# Fitting a minibinder to DNA polymerase III subunit chi

The surface this binder covers on DNA polymerase III subunit chi, from Rhodospirillales, is a mixture of helix and loop. A helix presents aspartates and a tryptophan, and the stretch that follows adds further tryptophans among prolines, histidines and other polar residues. The binder is a helical miniprotein of 83 residues. All structures and binding effects described here are computed predictions, not laboratory measurements.

Target sequence: MSEIGFYHLTRTGLAAALPALLGRTLAAGEKAVVVCADANQMAALDDTLWQADWLPHGTAQTPHPEWQPVYLTMTTENPAGARFLFRLGGAEAPEEGFARVFDLFDGNSEAETLAARQRWRAAKEAGHSLTYWKQEDNGWVKAG

Starting binder sequence: SYLKARARSLLSEIIKLLERGDPADYKRIRELIKELIEVFKDPEFSELISEQQISTLEDFANDPNADPEKFAAVFDNLLSRVA

Co-folded model of the target and the binder:
Amino acid sequence: MSEIGFYHLTRTGLAAALPALLGRTLAAGEKAVVVCADANQMAALDDTLWQADWLPHGTAQTPHPEWQPVYLTMTTENPAGARFLFRLGGAEAPEEGFARVFDLFDGNSEAETLAARQRWRAAKEAGHSLTYWKQEDNGWVKAG
Amino acid sequence: SYLKARARSLLSEIIKLLERGDPADYKRIRELIKELIEVFKDPEFSELISEQQISTLEDFANDPNADPEKFAAVFDNLLSRVA
């Protein structure tokens, strides 16, 4: 069973939130797979991470994806054996095999919020340990 | 262009040496990084790599205690972006 955090984005978008969470992941000595909802999002995040303190990351286009501590994808491959999974914008990515899951969704989208609620219910029924984080002016607040 | 081909050649050699993982190559790798930095200073690369990123590479290349293996992921990604 995995620990799943649901991150309700209300104040900033992924470009601000994701680098910070990935930075903490790398500082903890962990690796991450980031499953993007579509190719445009993946390309934009590729640029965002390149600019964000030059955070090391790769894609399937990278010559050695297994060297990359952060791997951006739209599928479920895990070339570096990462233990952390980031699900973006409701991307379908099973939590099995990951110690920790970060489910990031746009709180300004009613559709994404409703879909995230459905994923929450399914994960609870499956027996995962769930945490809900709400974005506030002074950072993330645990709300469930 | 000539500078793009030069950059790709330097990156490919850096990556090849990093694949071997032999500390005896670290001086050669730092020398290749310094050559790469001079290529990246050309305005042709201003949209690829920022002045801050160039400064980061300079600090790394000039630090005799720096471990080139810690930058392997960056060089690997950079090669894909010069294409």

Each variant is compared with the reference, meaning the best design so far, which is initially the starting binder. Substitutions carry forward only when they improve on it.

## Helix 5 and the target's H64 and W67

Set against the reference, the D76I variant is predicted to bind less well. The binder's D76, on helix 5, rests against the target's T62, P63, H64 and W67, and hydrogen bonds to Q68 and to both the side chain and backbone of H64. Isoleucine cannot form such bonds, and it branches close to the backbone. The variant has no reliable modelled pose, so the cause is uncertain, but its bulkier shape may fit this site poorly. D76 stays.

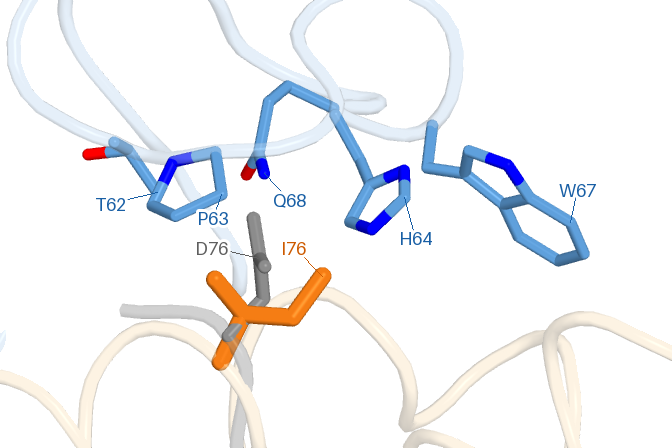
D76I beside target T62, P63, H64, W67 and Q68, with the old side chain in gray, the new one in orange and target residues in blue. These views use one predicted model apiece and draw its polar contacts as dashes; the text follows the consensus of the predictions, so the two can differ.

Next come E19N and D76N together, and predicted affinity falls sharply. In the reference, E19 reaches from binder helix 1 to hydrogen bond with target H64 and lie against H64 and W67. Both substitutions remove a negative charge near that histidine, and E19N also shortens the side chain. The variant cannot be placed with confidence, and this pair alone does not show which change does the harm. Neither is kept.

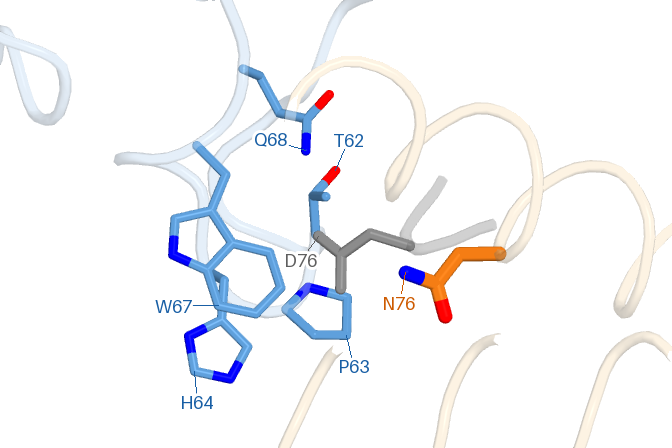
D76N with target T62, P63, H64, W67 and Q68.

If A72W is tested, it is expected to come out far behind the reference. A72, on binder helix 5, sets its methyl group against target W67. An alanine in direct contact often marks a place where two surfaces approach closely, so a tryptophan probably lacks room, although there is no dependable pose to confirm a clash.

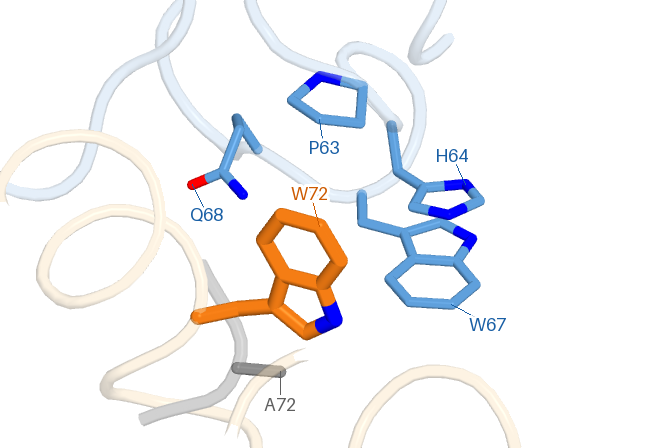
A72W with target P63, H64, W67 and Q68.

The A73Q variant is modelled to engage the target less strongly than the reference does. The binder's A73, next along helix 5, has a backbone hydrogen bond with target Q68. Glutamine could in principle keep that bond, but its longer side chain may hinder the close approach required. Its actual contacts are unresolved, and alanine is retained.

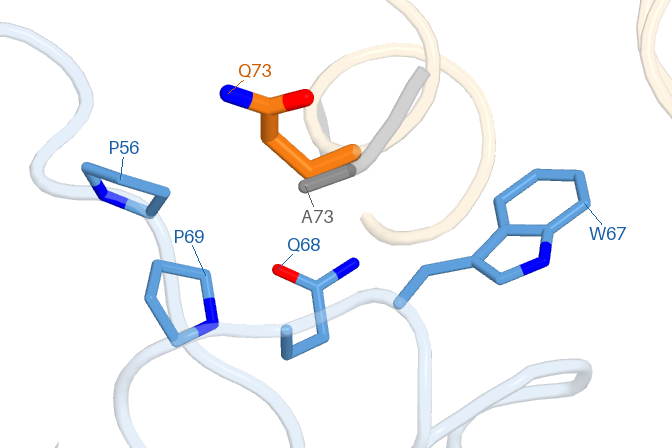
A73Q with target P56, W67, Q68 and P69.

## The acidic patch and the target's tryptophans

In the predictions, R81L looks like a much worse binder than the reference. R81, near the end of binder helix 5, forms salt bridges with the target's D46 and D47 and lies against W50. Arginine suits this patch because it offers a positive charge to the acids and a long, flat-tipped side chain to the ring. Leucine has neither the charge nor the reach, which likely explains the loss, though no trustworthy pose emerges.

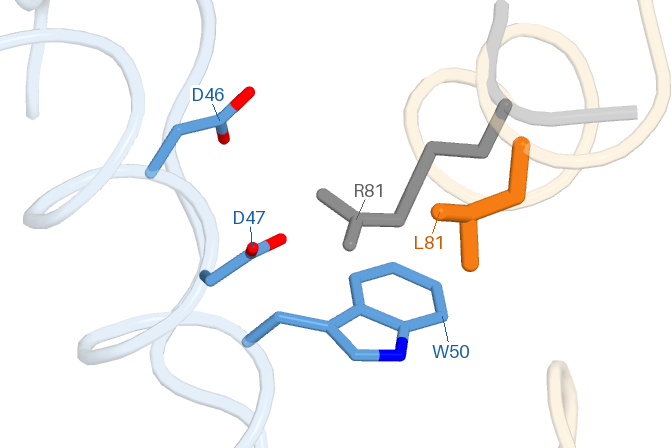
R81L laid onto the earlier design's pose, with target D46, D47 and W50.

Compared with the reference, Q53W shows inferior computed binding. The binder's Q53, on helix 4, hydrogen bonds to the backbone of target W50 and leans on W54. Another tryptophan might seem a natural partner for these rings, but its bulk may be hard to accommodate while keeping the backbone bond. The model does not settle on a bound arrangement, and the substitution is dropped.

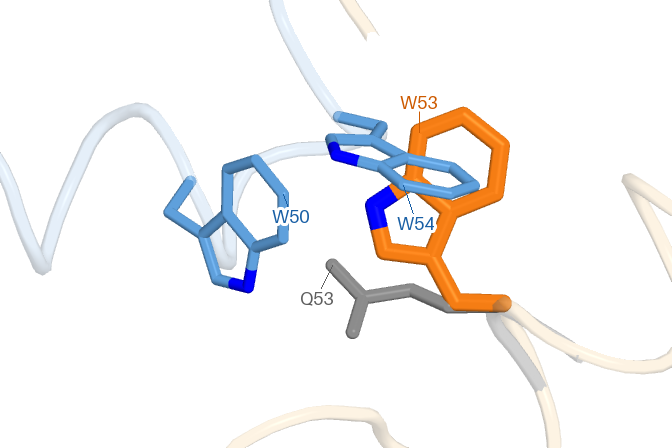
Q53W laid onto the earlier design's pose, with target W50 and W54.

With A72G, predicted affinity worsens greatly. Glycine removes the methyl group that the binder places on target W67, and it also tends to destabilize helices. Without a reliable pose, these effects cannot be separated. Taken with A72W, the result suggests that position 72 needs a side chain, but a small one.

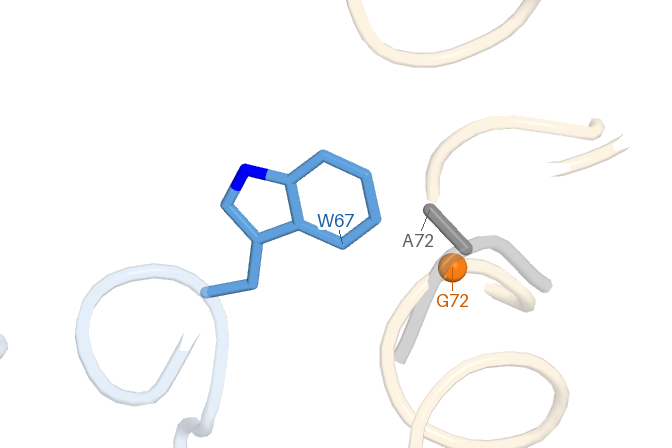
A72G beside target W67.

A variant combining L48I and D76H is expected to finish behind the reference. L48, on binder helix 3, has a backbone hydrogen bond with target W50, while D76 sits against the target segment around H64. Isoleucine is less favorable in a helix than leucine, and a histidine ring takes more space than aspartate. Either could matter, but the new contacts are uncertain and neither substitution is isolated. Both are set aside.

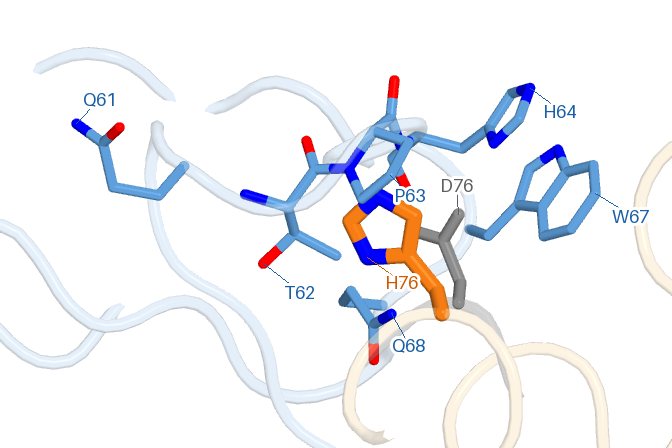
D76H laid onto the earlier design's pose, with target Q61, T62, P63, H64, W67 and Q68.

The Q53H variant is predicted to engage the target far more strongly than the reference does. The binder's H53 keeps the hydrogen bond to the backbone of target W50 and now packs against W50 as well as W54. Histidine appears to supply a flat ring and a polar group in a side chain compact enough to fit, where tryptophan may be too large.

The surroundings shift too. Binder L48 and I49 gain packing on target W50, and binder A73 on target Q68, while binder I49 and L57 lose contact with target W54. The benefit may therefore come partly from a resettled interface. Q53H becomes part of the reference.

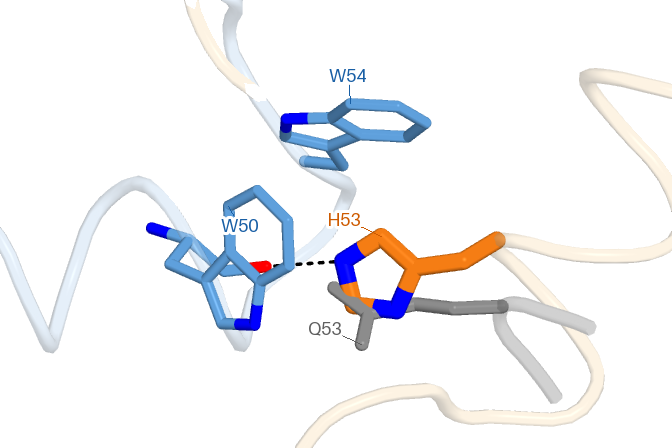
Q53H with target W50 and W54.

## Helix 5 near the target's prolines

By prediction, A73I looks like a much poorer binder than the new reference. Binder A73 now both touches target Q68 and keeps its backbone hydrogen bond there. The isoleucine variant yields no convincing pose. Since polar glutamine and nonpolar isoleucine both fare badly, size is a likelier problem than polarity, and A73 remains.

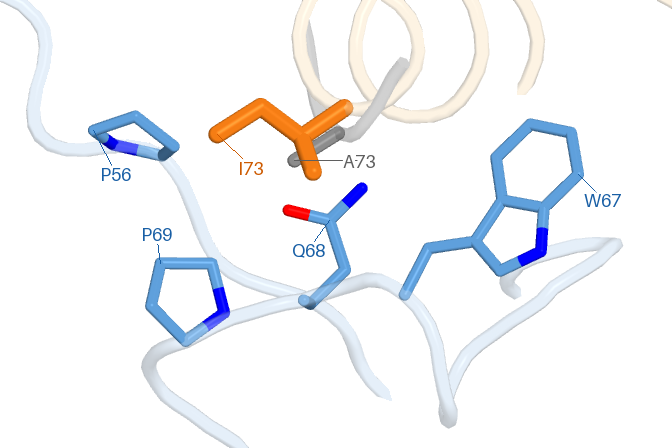
A73I with target P56, W67, Q68 and P69.

When the variant with F75I and L79Y is set against the reference, its predicted binding is superior. Both positions lie on binder helix 5. L79 only grazes target P63, whereas Y79 packs against it, and aromatic rings are generally good partners for proline. Binder L18 also gains contact with target W67. Position 75 has no persistent contact with the target before or after. The tyrosine offers the more visible explanation, but F75I could act within the binder, so the credit belongs to the pair. Both carry forward.

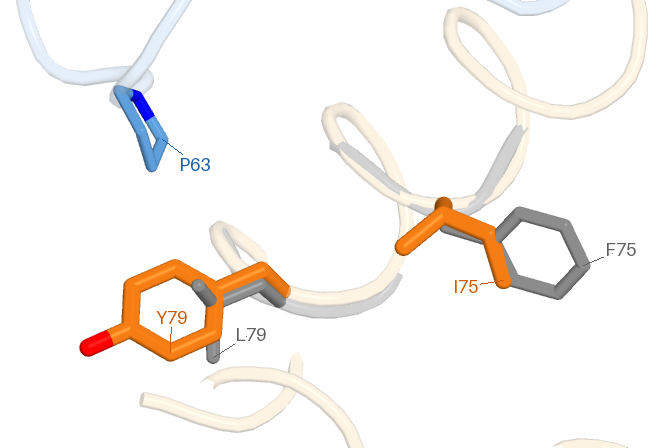
L79Y and F75I, with target P63.

For D76A, predicted affinity is about maintained. In the current reference, binder D76 hydrogen bonds to target T62, Q68 and the backbone of H64, and touches H64 and W67. Alanine gives up those bonds and rests on the target's P63 and W67, while binder V74 and N77 lose contact with target P56.

The aspartate's hydrogen bonds thus seem to bring little net benefit here, perhaps because they only repay the cost of taking a charge out of water. This also points toward shape as the trouble with D76I, although that variant has a different background. With no gain, D76 is kept.

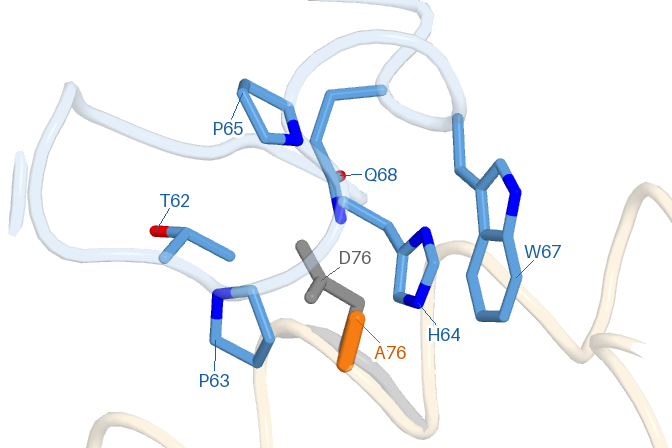
D76A with target T62, P63, H64, P65, W67 and Q68.

If Y79F is tested, it is expected to come out roughly level with the reference. Phenylalanine covers target P63 as tyrosine does, which suggests that the ring is what matters and the hydroxyl is dispensable. Binder D76 loses its hydrogen bond to target T62 at no evident cost. The reference retains Y79.

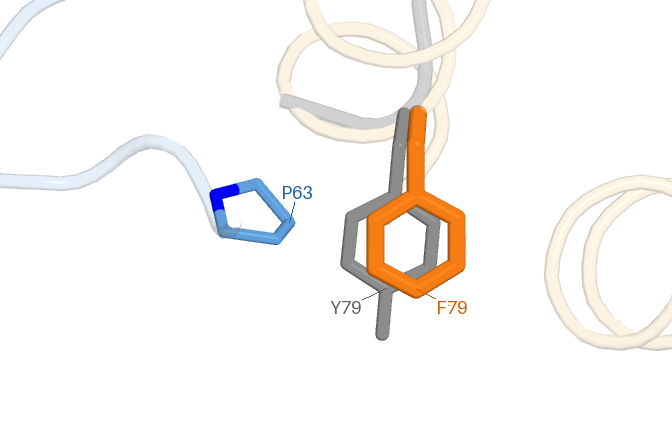
Y79F beside target P63.

The F71I variant is computed to engage the target more strongly than the reference does. Neither residue at this helix 5 position makes steady contact with the target. Elsewhere, binder D76 loses packing on target W67, and binder N77 on target P56, so the contacts do not explain the gain. A change in the binder's internal packing is one possibility. F71I joins the reference.

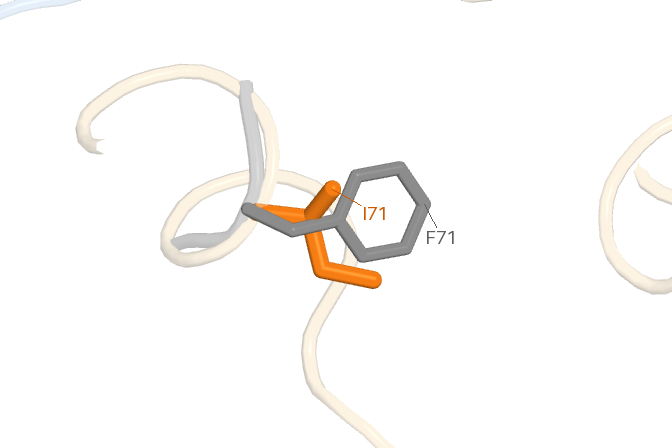
F71I, with no target residue close enough to be drawn.

## Helices 1, 4 and 5 across the interface

In the model, E19N looks like a far worse binder than the reference. The shorter asparagine still touches target W67 but loses both the hydrogen bond and the packing with H64. Binder D76 regains contact with target W67, and binder V74 loses target P56. Glutamate's reach, its charge or both appear important for holding the histidine. This substitution could also account for the earlier result of E19N with D76N, leaving the effect of D76N unknown. E19 stays.

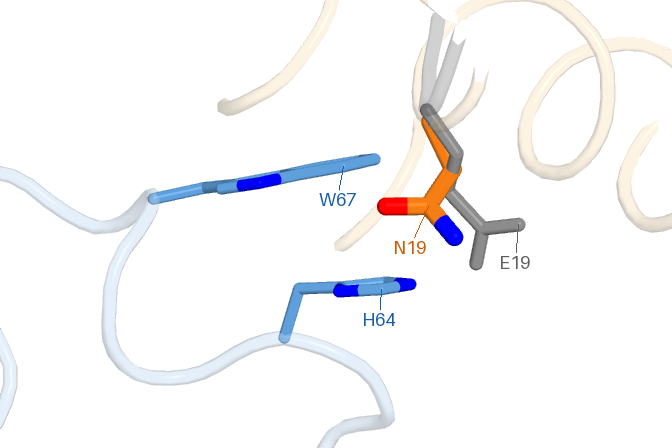
E19N with target H64 and W67.

Set beside the reference, L78V has essentially indistinguishable predicted binding. L78, on binder helix 5, lies against the target's W50 and W54, and the smaller valine still reaches both. Binder D76 also picks up contact with target W67. Nonpolar contact with the rings seems to survive a change of shape, but nothing is gained and L78 remains.

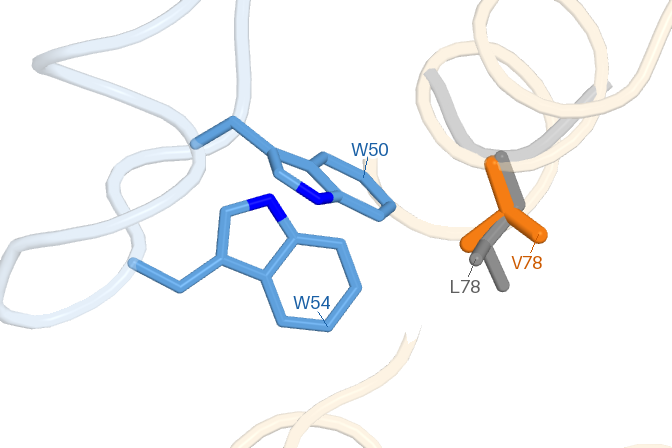
L78V with target W50 and W54.

With Q52F and L78I together, predicted affinity holds about steady. Q52, on binder helix 4, rests on the target's D53 and W54 and hydrogen bonds to the W54 backbone. Phenylalanine preserves the packing without the bond, and I78, like valine, keeps contact with target W50 and W54. Both positions appear tolerant, although opposing effects could be cancelling. Neither substitution is adopted.

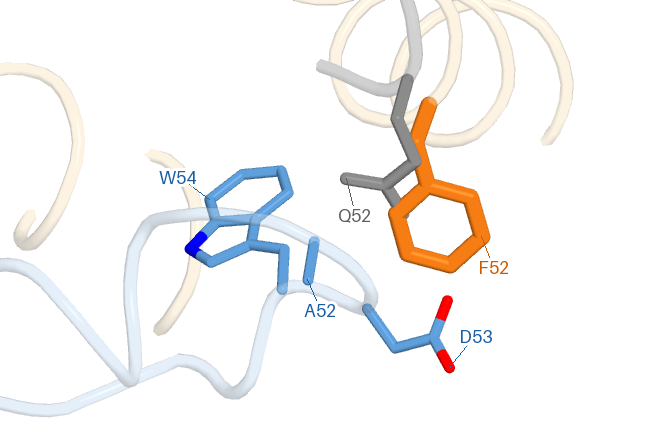
Q52F with target A52, D53 and W54.

The combination of D76Y and Y79M is expected to fall far behind the reference. Binder Y76 packs against target P63, H64 and W67 and hydrogen bonds to H64, but lacks the aspartate's bonds to T62, Q68 and the H64 backbone. Binder M79 makes no lasting target contact, so the ring packing from that position is gone.

Farther away, binder I15 comes off target W67, binder I49 comes off target W50, and binder N77 loses a hydrogen bond to target H57. Such scattered losses suggest that the bulky tyrosine shifts the binder, though the two substitutions cannot be judged separately. The reference is unchanged.

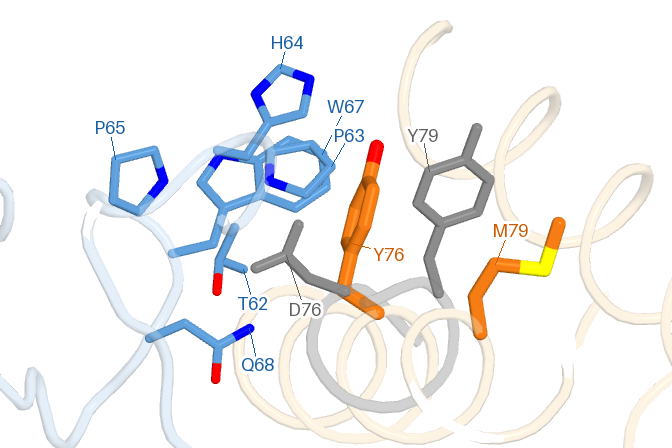
D76Y and Y79M, with target T62, P63, H64, P65, W67 and Q68.

## The whole interface

The best design carries Q53H, F71I, F75I and L79Y. It is predicted to bind far better than the starting binder, and its interface is modelled with confidence.

Final binder sequence: SYLKARARSLLSEIIKLLERGDPADYKRIRELIKELIEVFKDPEFSELISEQHISTLEDFANDPNADPEKIAAVIDNLYSRVA

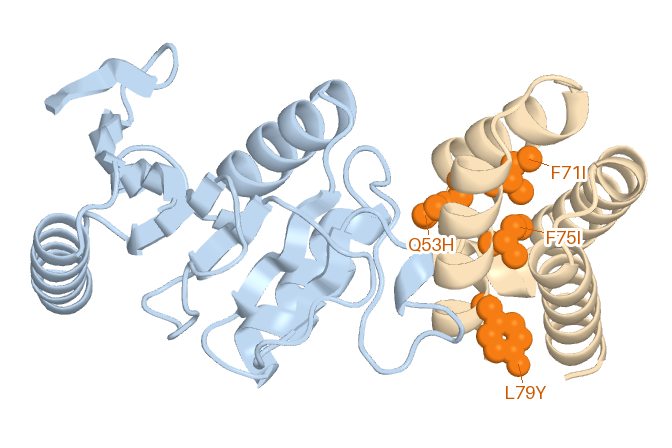
The whole final complex, with the target in pale blue, the binder in pale orange and side chains that differ from the start as orange spheres.

Against this target, the predictions favor covering the tryptophans with side chains that also satisfy a nearby polar group. Binder position 53 does best with histidine, a compact ring that meets target W50 and W54 and bonds to the backbone. Position 81 favors arginine, joining target D46, D47 and W50, and position 19 favors glutamate, spanning target H64 and W67.

Along binder helix 5, the predictions favor alanine at 72 and 73, a small residue such as aspartate or alanine at 76, and an aromatic ring at 79 over target P63. Leucine, valine or isoleucine can serve at 78. Away from direct contact, isoleucine is favored at 71, and at 75 in company with L79Y. The changes to avoid are added bulk at 72, 73 or 76, glycine at 72, tryptophan at 53, and shorter, uncharged replacements for the binder's E19 and R81.